# Reading a Nanobody Interface on a Streptomyces Globin

The target is a globin from Streptomyces, and this is its sequence: MGRTQNATEDVSADGRDSRPVDVETMRATVRRLLSASAPPEAAELETLTQLLRGHIAVLIPEVQAAADAMPEDDIPRYCALACIGEAHRKVGIDAGPGLPNQLAHARRLARVVNALVDHHESLG

The binder is a nanobody, and the first running best is this sequence: DVQLVESGGGLVQAGGSLRLSCAASGFLLDDYPMYWGRQAPGKGREWVSGIHPEIGFSAYASSVKGRFTISRDNAKNTLYLQMNNLKPEDTALYYCVKVRRGSSRPPGSGDRNYYWGQGTQVTVSS

Modelled complex:
Amino acid sequence: MGRTQNATEDVSADGRDSRPVDVETMRATVRRLLSASAPPEAAELETLTQLLRGHIAVLIPEVQAAADAMPEDDIPRYCALACIGEAHRKVGIDAGPGLPNQLAHARRLARVVNALVDHHESLG
Amino acid sequence: DVQLVESGGGLVQAGGSLRLSCAASGFLLDDYPMYWGRQAPGKGREWVSGIHPEIGFSAYASSVKGRFTISRDNAKNTLYLQMNNLKPEDTALYYCVKVRRGSSRPPGSGDRNYYWGQGTQVTVSS
């Protein structure tokens, strides 16, 4: 068995044409939780929650770097930094027992991912 | 489809107040980071204030902090800027600004990632 199922899917010869963040995948994860008519079952919900945590972990340093490159008194910079702080706080909160609490937590993480992607796309 | 229509500008004496409105259509204000920007005569655009949908956070340029207040009314899908203690340097064309999604440009594209409204003129006489 291949110990890595990774396949470096982005094999572009020129790295400048590759995005460092896969926005489409992240937005798709968000839509599964915020737009789908049927809520996920417990096993899928756990998988989605881990995907969202991974998306947040990827996004925070990217948004931070973009914000750090902006002028000190830049308003989108302040909003992006505040969003990062909220992301850290929400990732650190336990969901609580039961599927309804777990779903609510996952949806809050999804909204954070959506906001971080907005900052990633708008700042750079 | 997306429209941002600013209003409430006008001529006011220094020390006066105005309230700007931005009627949004084609999207829900509560789904996006929203901003006010302005452009003074002969100068570049500058950010004035921003409001974040997820955290209730509002940010202000140092030049307006304590004098301006950004807010929104989601039922009316309208963004506001309350401007108090106006100064001649606040004279500018004021814009409502929305984050654009789905940009095909590489990261670092700057202001091209925003929708700017038509603007409303604020003129503060000394």

Every structure and every outcome below is computed; no assay has tested any of these designs. Residues are numbered straight along each chain.

## Along the CDR3 loop

How does S109G affect this binder compared with the running best? Ser109 sits in the binder's CDR3 and has no steady contact with the target. The substitution removes its small polar side chain.

The design is predicted to outperform the reference, so S109G is carried forward. Gly109 now lightly touches the target's Gly124. That contact is too small to account for the gain, though glycine's extra backbone freedom may help the loop settle.

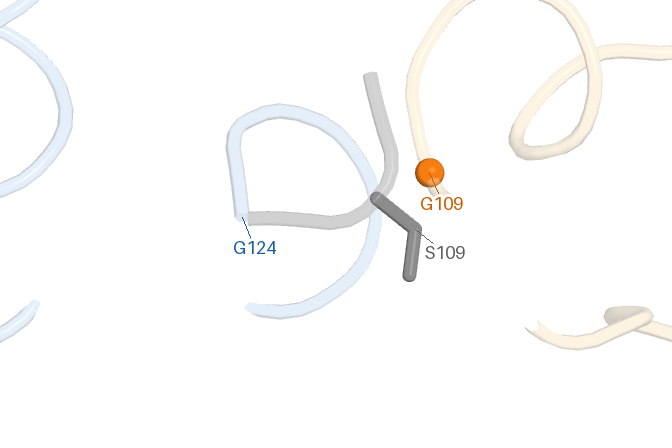
Close-up of S109G, with the old side chain in gray, the new residue in orange and the target's Gly124 in blue. The close-ups each come from a single predicted structure, whose polar contacts are dashed; the discussion ignores those that don't recur across predictions.

What is the binding verdict on Y35N + A59P + R101E? In the running best, binder Tyr35 (CDR1) packs against the target's Ile75, Pro76 and Cys79, and Ala59 (CDR2) against Ile75 and Tyr78. Arg101 (CDR3) forms a salt bridge with the target's Asp118 while also lying against Arg27, a residue of like charge.

Unfavorable: much weaker binding is expected, and the running best stays. The binder takes a different pose. Asn35 has no steady contact, and Pro59 keeps only Tyr78. Glu101 does find salt bridges with the target's Arg108 and Arg111, but they evidently don't make up for the rest. Losing the aromatic ring at 35 may contribute, though three substitutions at once hide each one's share.

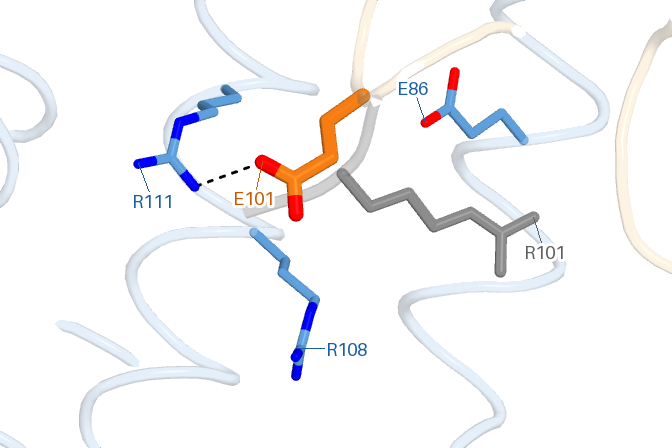
Close-up of R101E, with the old binder laid onto the new pose and the target's Glu86, Arg108 and Arg111 drawn.

Briefly, what does G102H do to binding? Gly102, also in CDR3, only grazes the target's Glu121. The substitution puts an aromatic, polar side chain where there was none.

It impairs binding, according to the prediction, and the design is set aside. His102 has no steady contact of its own. Nearby, binder Arg105 loses its hydrogen bond to the backbone of Glu121, and Ile55 loses Ala82, while His52 gains packing on His119. The likely reason is bulk: a larger side chain at 102 may disturb its neighbors without earning a contact in return.

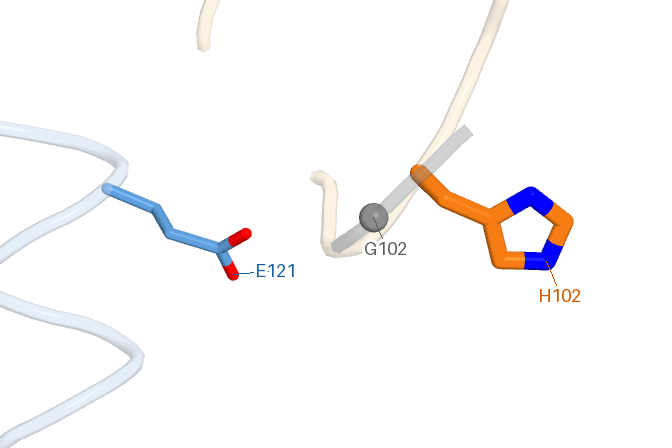
Close-up of G102H, with the target's Glu121 drawn.

Is N113L enhancing, neutral or detrimental to interface affinity? Asn113, near the end of CDR3, packs against the target's Ser122 and makes a side-chain hydrogen bond to that residue's backbone.

Detrimental, and by a large margin in the prediction; the running best is unchanged. Leu113 still packs on Ser122, but the hydrogen bond is gone. Leucine's side chain is apolar and cannot replace it, which probably explains at least part of the fall.

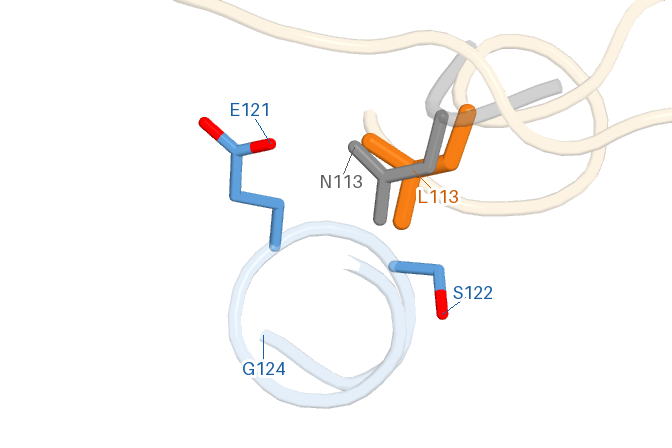
Close-up of N113L, with the target's Glu121, Ser122 and Gly124 drawn.

## From CDR1 to CDR2

If we make Y35M, do we lose affinity? This design revisits Tyr35 alone, the CDR1 residue that packs against the target's Ile75, Pro76 and Cys79.

Yes, predicted affinity falls sharply, and Tyr35 stays. The model does not place Met35 with confidence, so its new contacts can't be read. Methionine is also largely apolar, so greasiness alone seems not to be enough; the flat aromatic ring may be what this surface needs.

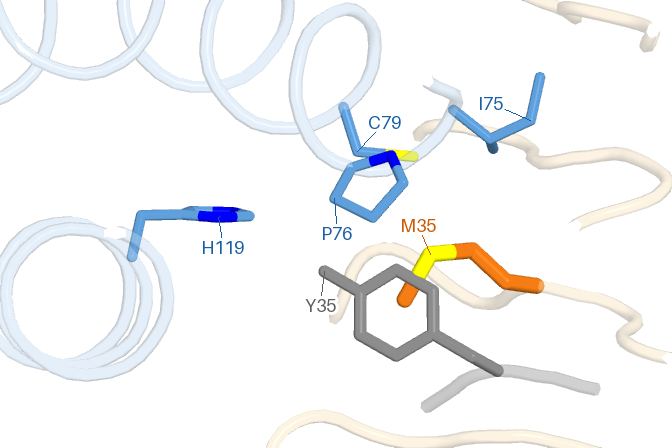
Close-up of Y35M, with the target's Ile75, Pro76, Cys79 and His119 drawn.

Is binding to the target preserved, improved or reduced following H52I? Binder His52, in CDR2, packs on the target's Cys79 and Cys83 and hydrogen-bonds to His119. The substitution trades a polar aromatic ring for a branched apolar side chain.

Improved, by the prediction, and H52I joins the running best. Ile52 packs on Cys79 without the hydrogen bond. Around it, Ile55 gains Cys83 and Glu54 gains Ala115, while Glu54 gives up its salt bridge with Arg111 and Pro33 its contact with His119. An apolar side chain probably suits this cysteine-lined patch, although the changes nearby run both ways.

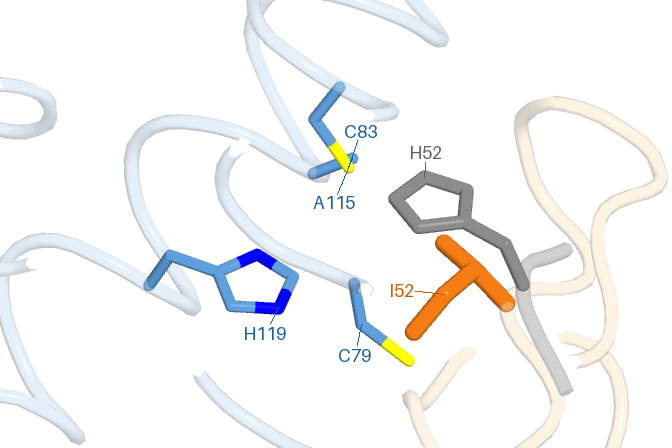
Close-up of H52I, with the target's Cys79, Cys83, Ala115 and His119 drawn.

## CDR3 again

How does Y114L compare with the running best? Tyr114, next to Asn113 in CDR3, packs against the target's Ser122.

It is predicted to underperform the reference by a wide margin, so Tyr114 is kept. Leu114 makes only slight contact with Ser122, and neighboring Asn113 loses both its packing on that residue and its hydrogen bond to the backbone there. Leucine has no aromatic ring, and without one this end of the loop probably loses its hold.

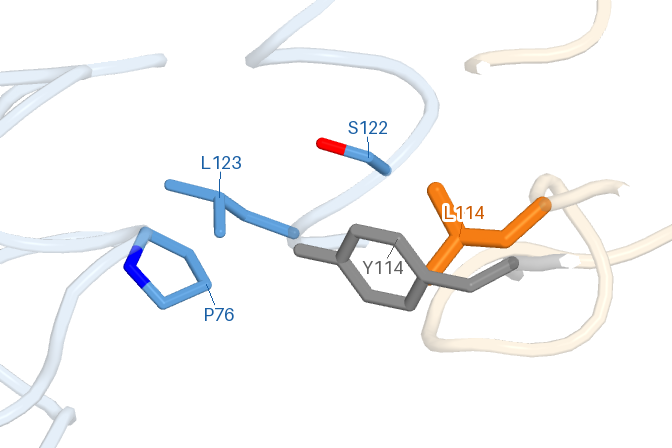
Close-up of Y114L, with the target's Pro76, Ser122 and Leu123 drawn.

What is the verdict on R100A? Arg100 reaches from CDR3 to touch the target's Glu121, and only lightly. Alanine removes both its length and its positive charge.

Unfavorable: the model expects much weaker binding, and the substitution is dropped. The pose shifts. Ala100 gains a hydrogen bond from its own backbone to Ser122, while Glu54 loses its packing on Ala115. These contacts don't explain so large a drop, and the cause stays open.

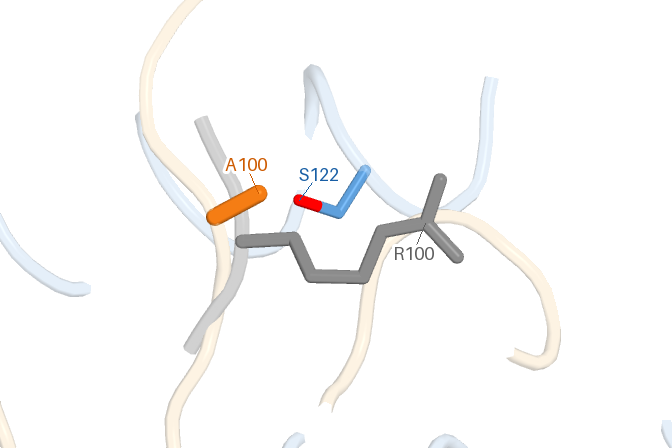
Close-up of R100A, with the old binder laid onto the new pose and the target's Ser122 drawn.

## Where the three loops meet

Briefly, P33T and binding? Pro33, in CDR1, packs against the target's Asp118. Threonine is similar in size but brings a hydroxyl group.

No real effect is predicted, and the running best keeps Pro33. Thr33 packs on the target's Cys79 and His119 and hydrogen-bonds to His119. Binder Asp30 and Asp31 both gain salt bridges with Arg111. Against that, Glu54 loses Ala115 and Ile55 loses Ala82, so gains and losses may roughly cancel.

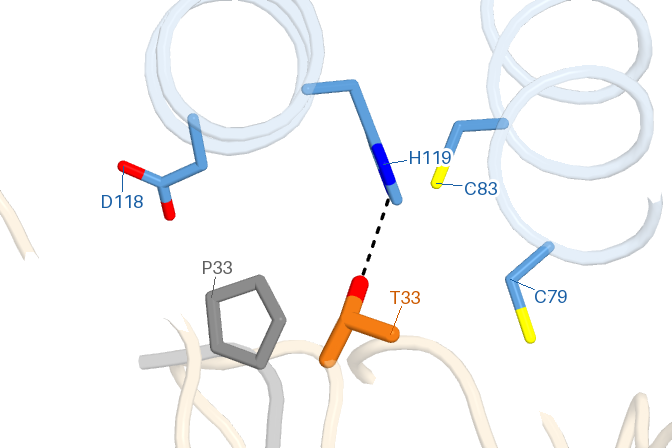
Close-up of P33T, with the target's Cys79, Cys83, Asp118 and His119 drawn.

Would you class I55Y + R100K + R101N as enhancing, neutral or detrimental? Ile55 (CDR2) packs on the target's Ala82, Cys83 and Glu86. Arg100 brushes Glu121, and Arg101 pairs with Asp118 beside Arg27.

Detrimental, with a large predicted loss, and none of the three is kept. The pose shifts. Tyr55 barely reaches Gly85, Lys100 has no steady contact, and Asn101 only grazes Arg111. Binder Glu54 also loses its packing on Arg111. Asparagine is neutral and cannot replace arginine's salt bridge, which may be part of the problem, but the three effects can't be separated.

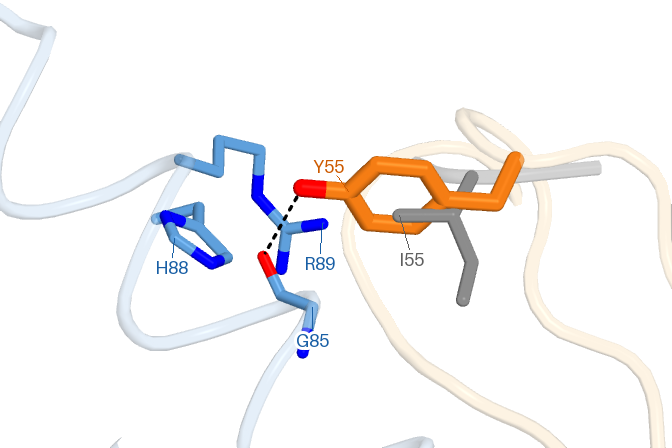
Close-up of I55Y, with the old binder laid onto the new pose and the target's Gly85, His88 and Arg89 drawn.

If we make G50T + I52L + N113K, is affinity lost? Gly50 (CDR2) lightly touches the target's Ile75 and Cys79, and Ile52 packs on Cys79. Asn113 packs on Ser122 and hydrogen-bonds to the backbone of Ser122 and Gly124.

Yes, the prediction has it falling steeply, and the running best stands. None of the three new side chains is placed with confidence, so there are no contacts from which to explain the result or share out the blame.

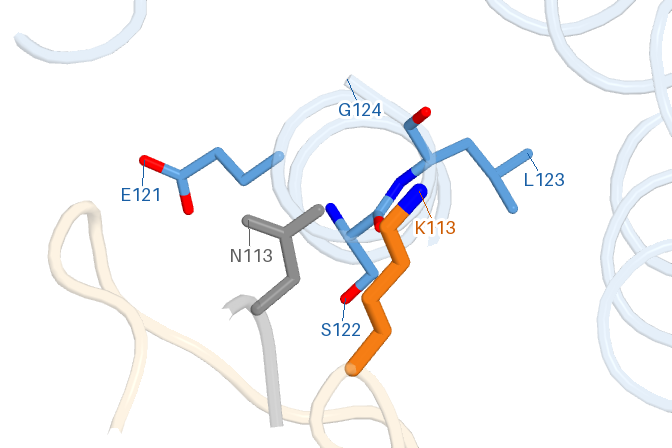
Close-up of N113K, with the target's Glu121, Ser122, Leu123 and Gly124 drawn.

Does Y114M preserve, improve or reduce binding? It tests Tyr114 again, the CDR3 residue packed on the target's Ser122, this time with a long, flexible side chain.

Reduced, and heavily, in the model's estimate; tyrosine remains. Met114 barely meets Ser122, and Asn113 again loses its hydrogen bond to that residue's backbone. Tyr35 and Ile52 gain packing on Cys79 and Cys83, yet this doesn't rescue the design. As with leucine, the missing aromatic ring is the likely reason.

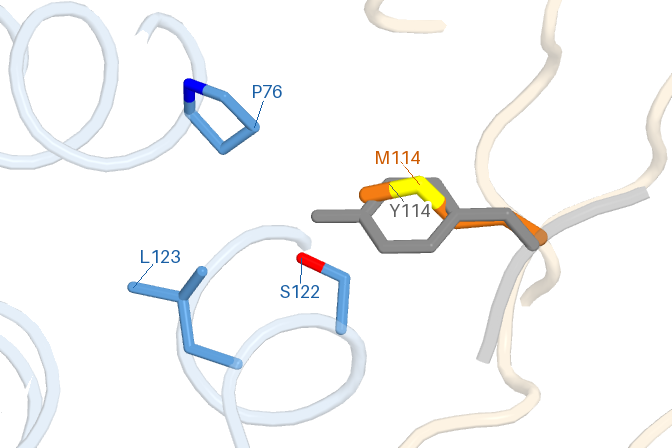
Close-up of Y114M, with the target's Pro76, Ser122 and Leu123 drawn.

How does R101W + G102K + N113R fare against the running best? Arg101 holds its salt bridge with the target's Asp118, Gly102 makes a backbone hydrogen bond to Glu121, and Asn113 hydrogen-bonds to the backbone of Ser122 and Gly124.

It is predicted to do far worse, so all three are discarded. Trp101 barely touches Glu121, and Lys102 lies against Arg27, positive beside positive. Arg113 does hydrogen-bond to the backbone of Ser122 and Leu123. Losing one charge pair while adding a like-charge contact probably hurts, though no single substitution can be blamed.

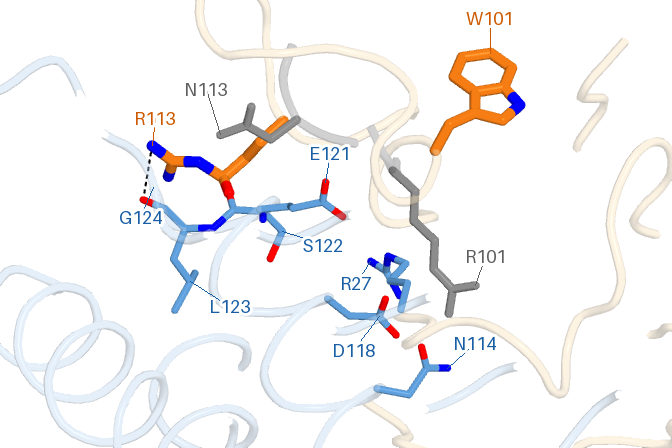
Close-up of N113R and R101W, with the target's Arg27, Asn114, Asp118, Glu121, Ser122, Leu123 and Gly124 drawn.

What is the verdict on P33L + E54R + V99L? Pro33 packs on the target's Asp118, and Val99 (CDR3) on Asp118 and Ser122. Glu54 (CDR2) packs on Arg111 and Ala115 and hydrogen-bonds to Asn114, though it lies near the like-charged Asp118.

Unfavorable: binding is expected to weaken greatly, and the running best holds. Leu33 moves to His119, and Leu99 keeps both of Val99's contacts. Arg54 now sits against Arg111, so repulsion between two positive charges is a plausible cause, though not an isolated one.

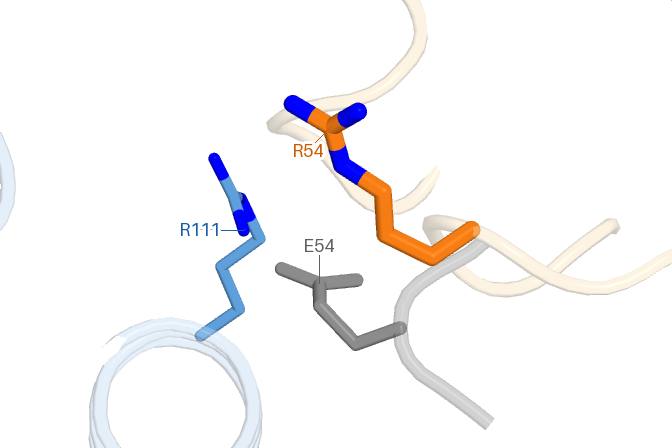
Close-up of E54R, with the old binder laid onto the new pose and the target's Arg111 drawn.

Briefly, what do L28T + P33T + I55G do to binding? Leu28 (CDR1) has no steady target contact, Pro33 packs on Asp118, and Ile55 packs on Ala82, Cys83 and Glu86.

They improve it, the prediction says, and all three are carried forward. Thr28 still touches nothing steadily, Thr33 packs on Cys79 and His119 and hydrogen-bonds to His119, and Gly55 barely meets Glu86. Asp31 gains packing on Leu34 and a backbone hydrogen bond to Asn114. P33T alone changes little, so the gain probably needs L28T, I55G or the combination; the contacts don't say which.

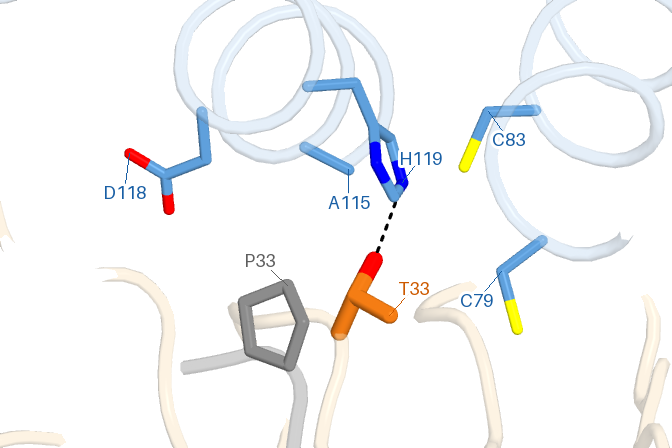
Close-up of P33T, with the target's Cys79, Cys83, Ala115, Asp118 and His119 drawn.

## The complete interface

The last design is the overall best, combining S109G, H52I, L28T, P33T and I55G, and it is predicted to bind far better than the starting nanobody. Its sequence is: DVQLVESGGGLVQAGGSLRLSCAASGFTLDDYTMYWGRQAPGKGREWVSGIIPEGGFSAYASSVKGRFTISRDNAKNTLYLQMNNLKPEDTALYYCVKVRRGSSRPPGGGDRNYYWGQGTQVTVSS

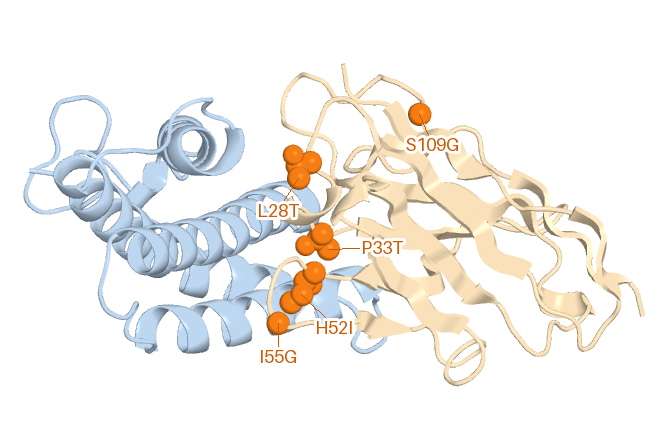
The whole final complex, with the target in pale blue, the binder in pale orange and the side chains that differ from the start as orange spheres.

## What this target wants from a binder

The predictions favor an aromatic anchor at each end of the interface. Tyr35 serves the target's Ile75, Pro76 and Cys79, and Tyr114 serves Ser122. Methionine at 35, and leucine or methionine at 114, each cost a great deal on their own.

Beside Tyr114, position 113 favors asparagine, whose side chain bonds to the backbone of Ser122. Leucine alone fails there; lysine and arginine appear only in failing combinations.

In CDR2, position 52 favors apolar isoleucine over histidine against the target's cysteines. Position 54 seems to want an acid: in the final model, Glu54 forms salt bridges with the target's Lys90 and Arg111, and the one design with arginine there does badly.

In CDR3, keep Arg100, even though its contacts don't show why. Arg101 also looks worth keeping, since every design that replaces it falls far, but always alongside other changes. Avoid bulk at 102, where histidine alone hurts, and favor glycine at 109. Threonine is tolerated at 33, and glycine at 55 is acceptable at least together with L28T and P33T.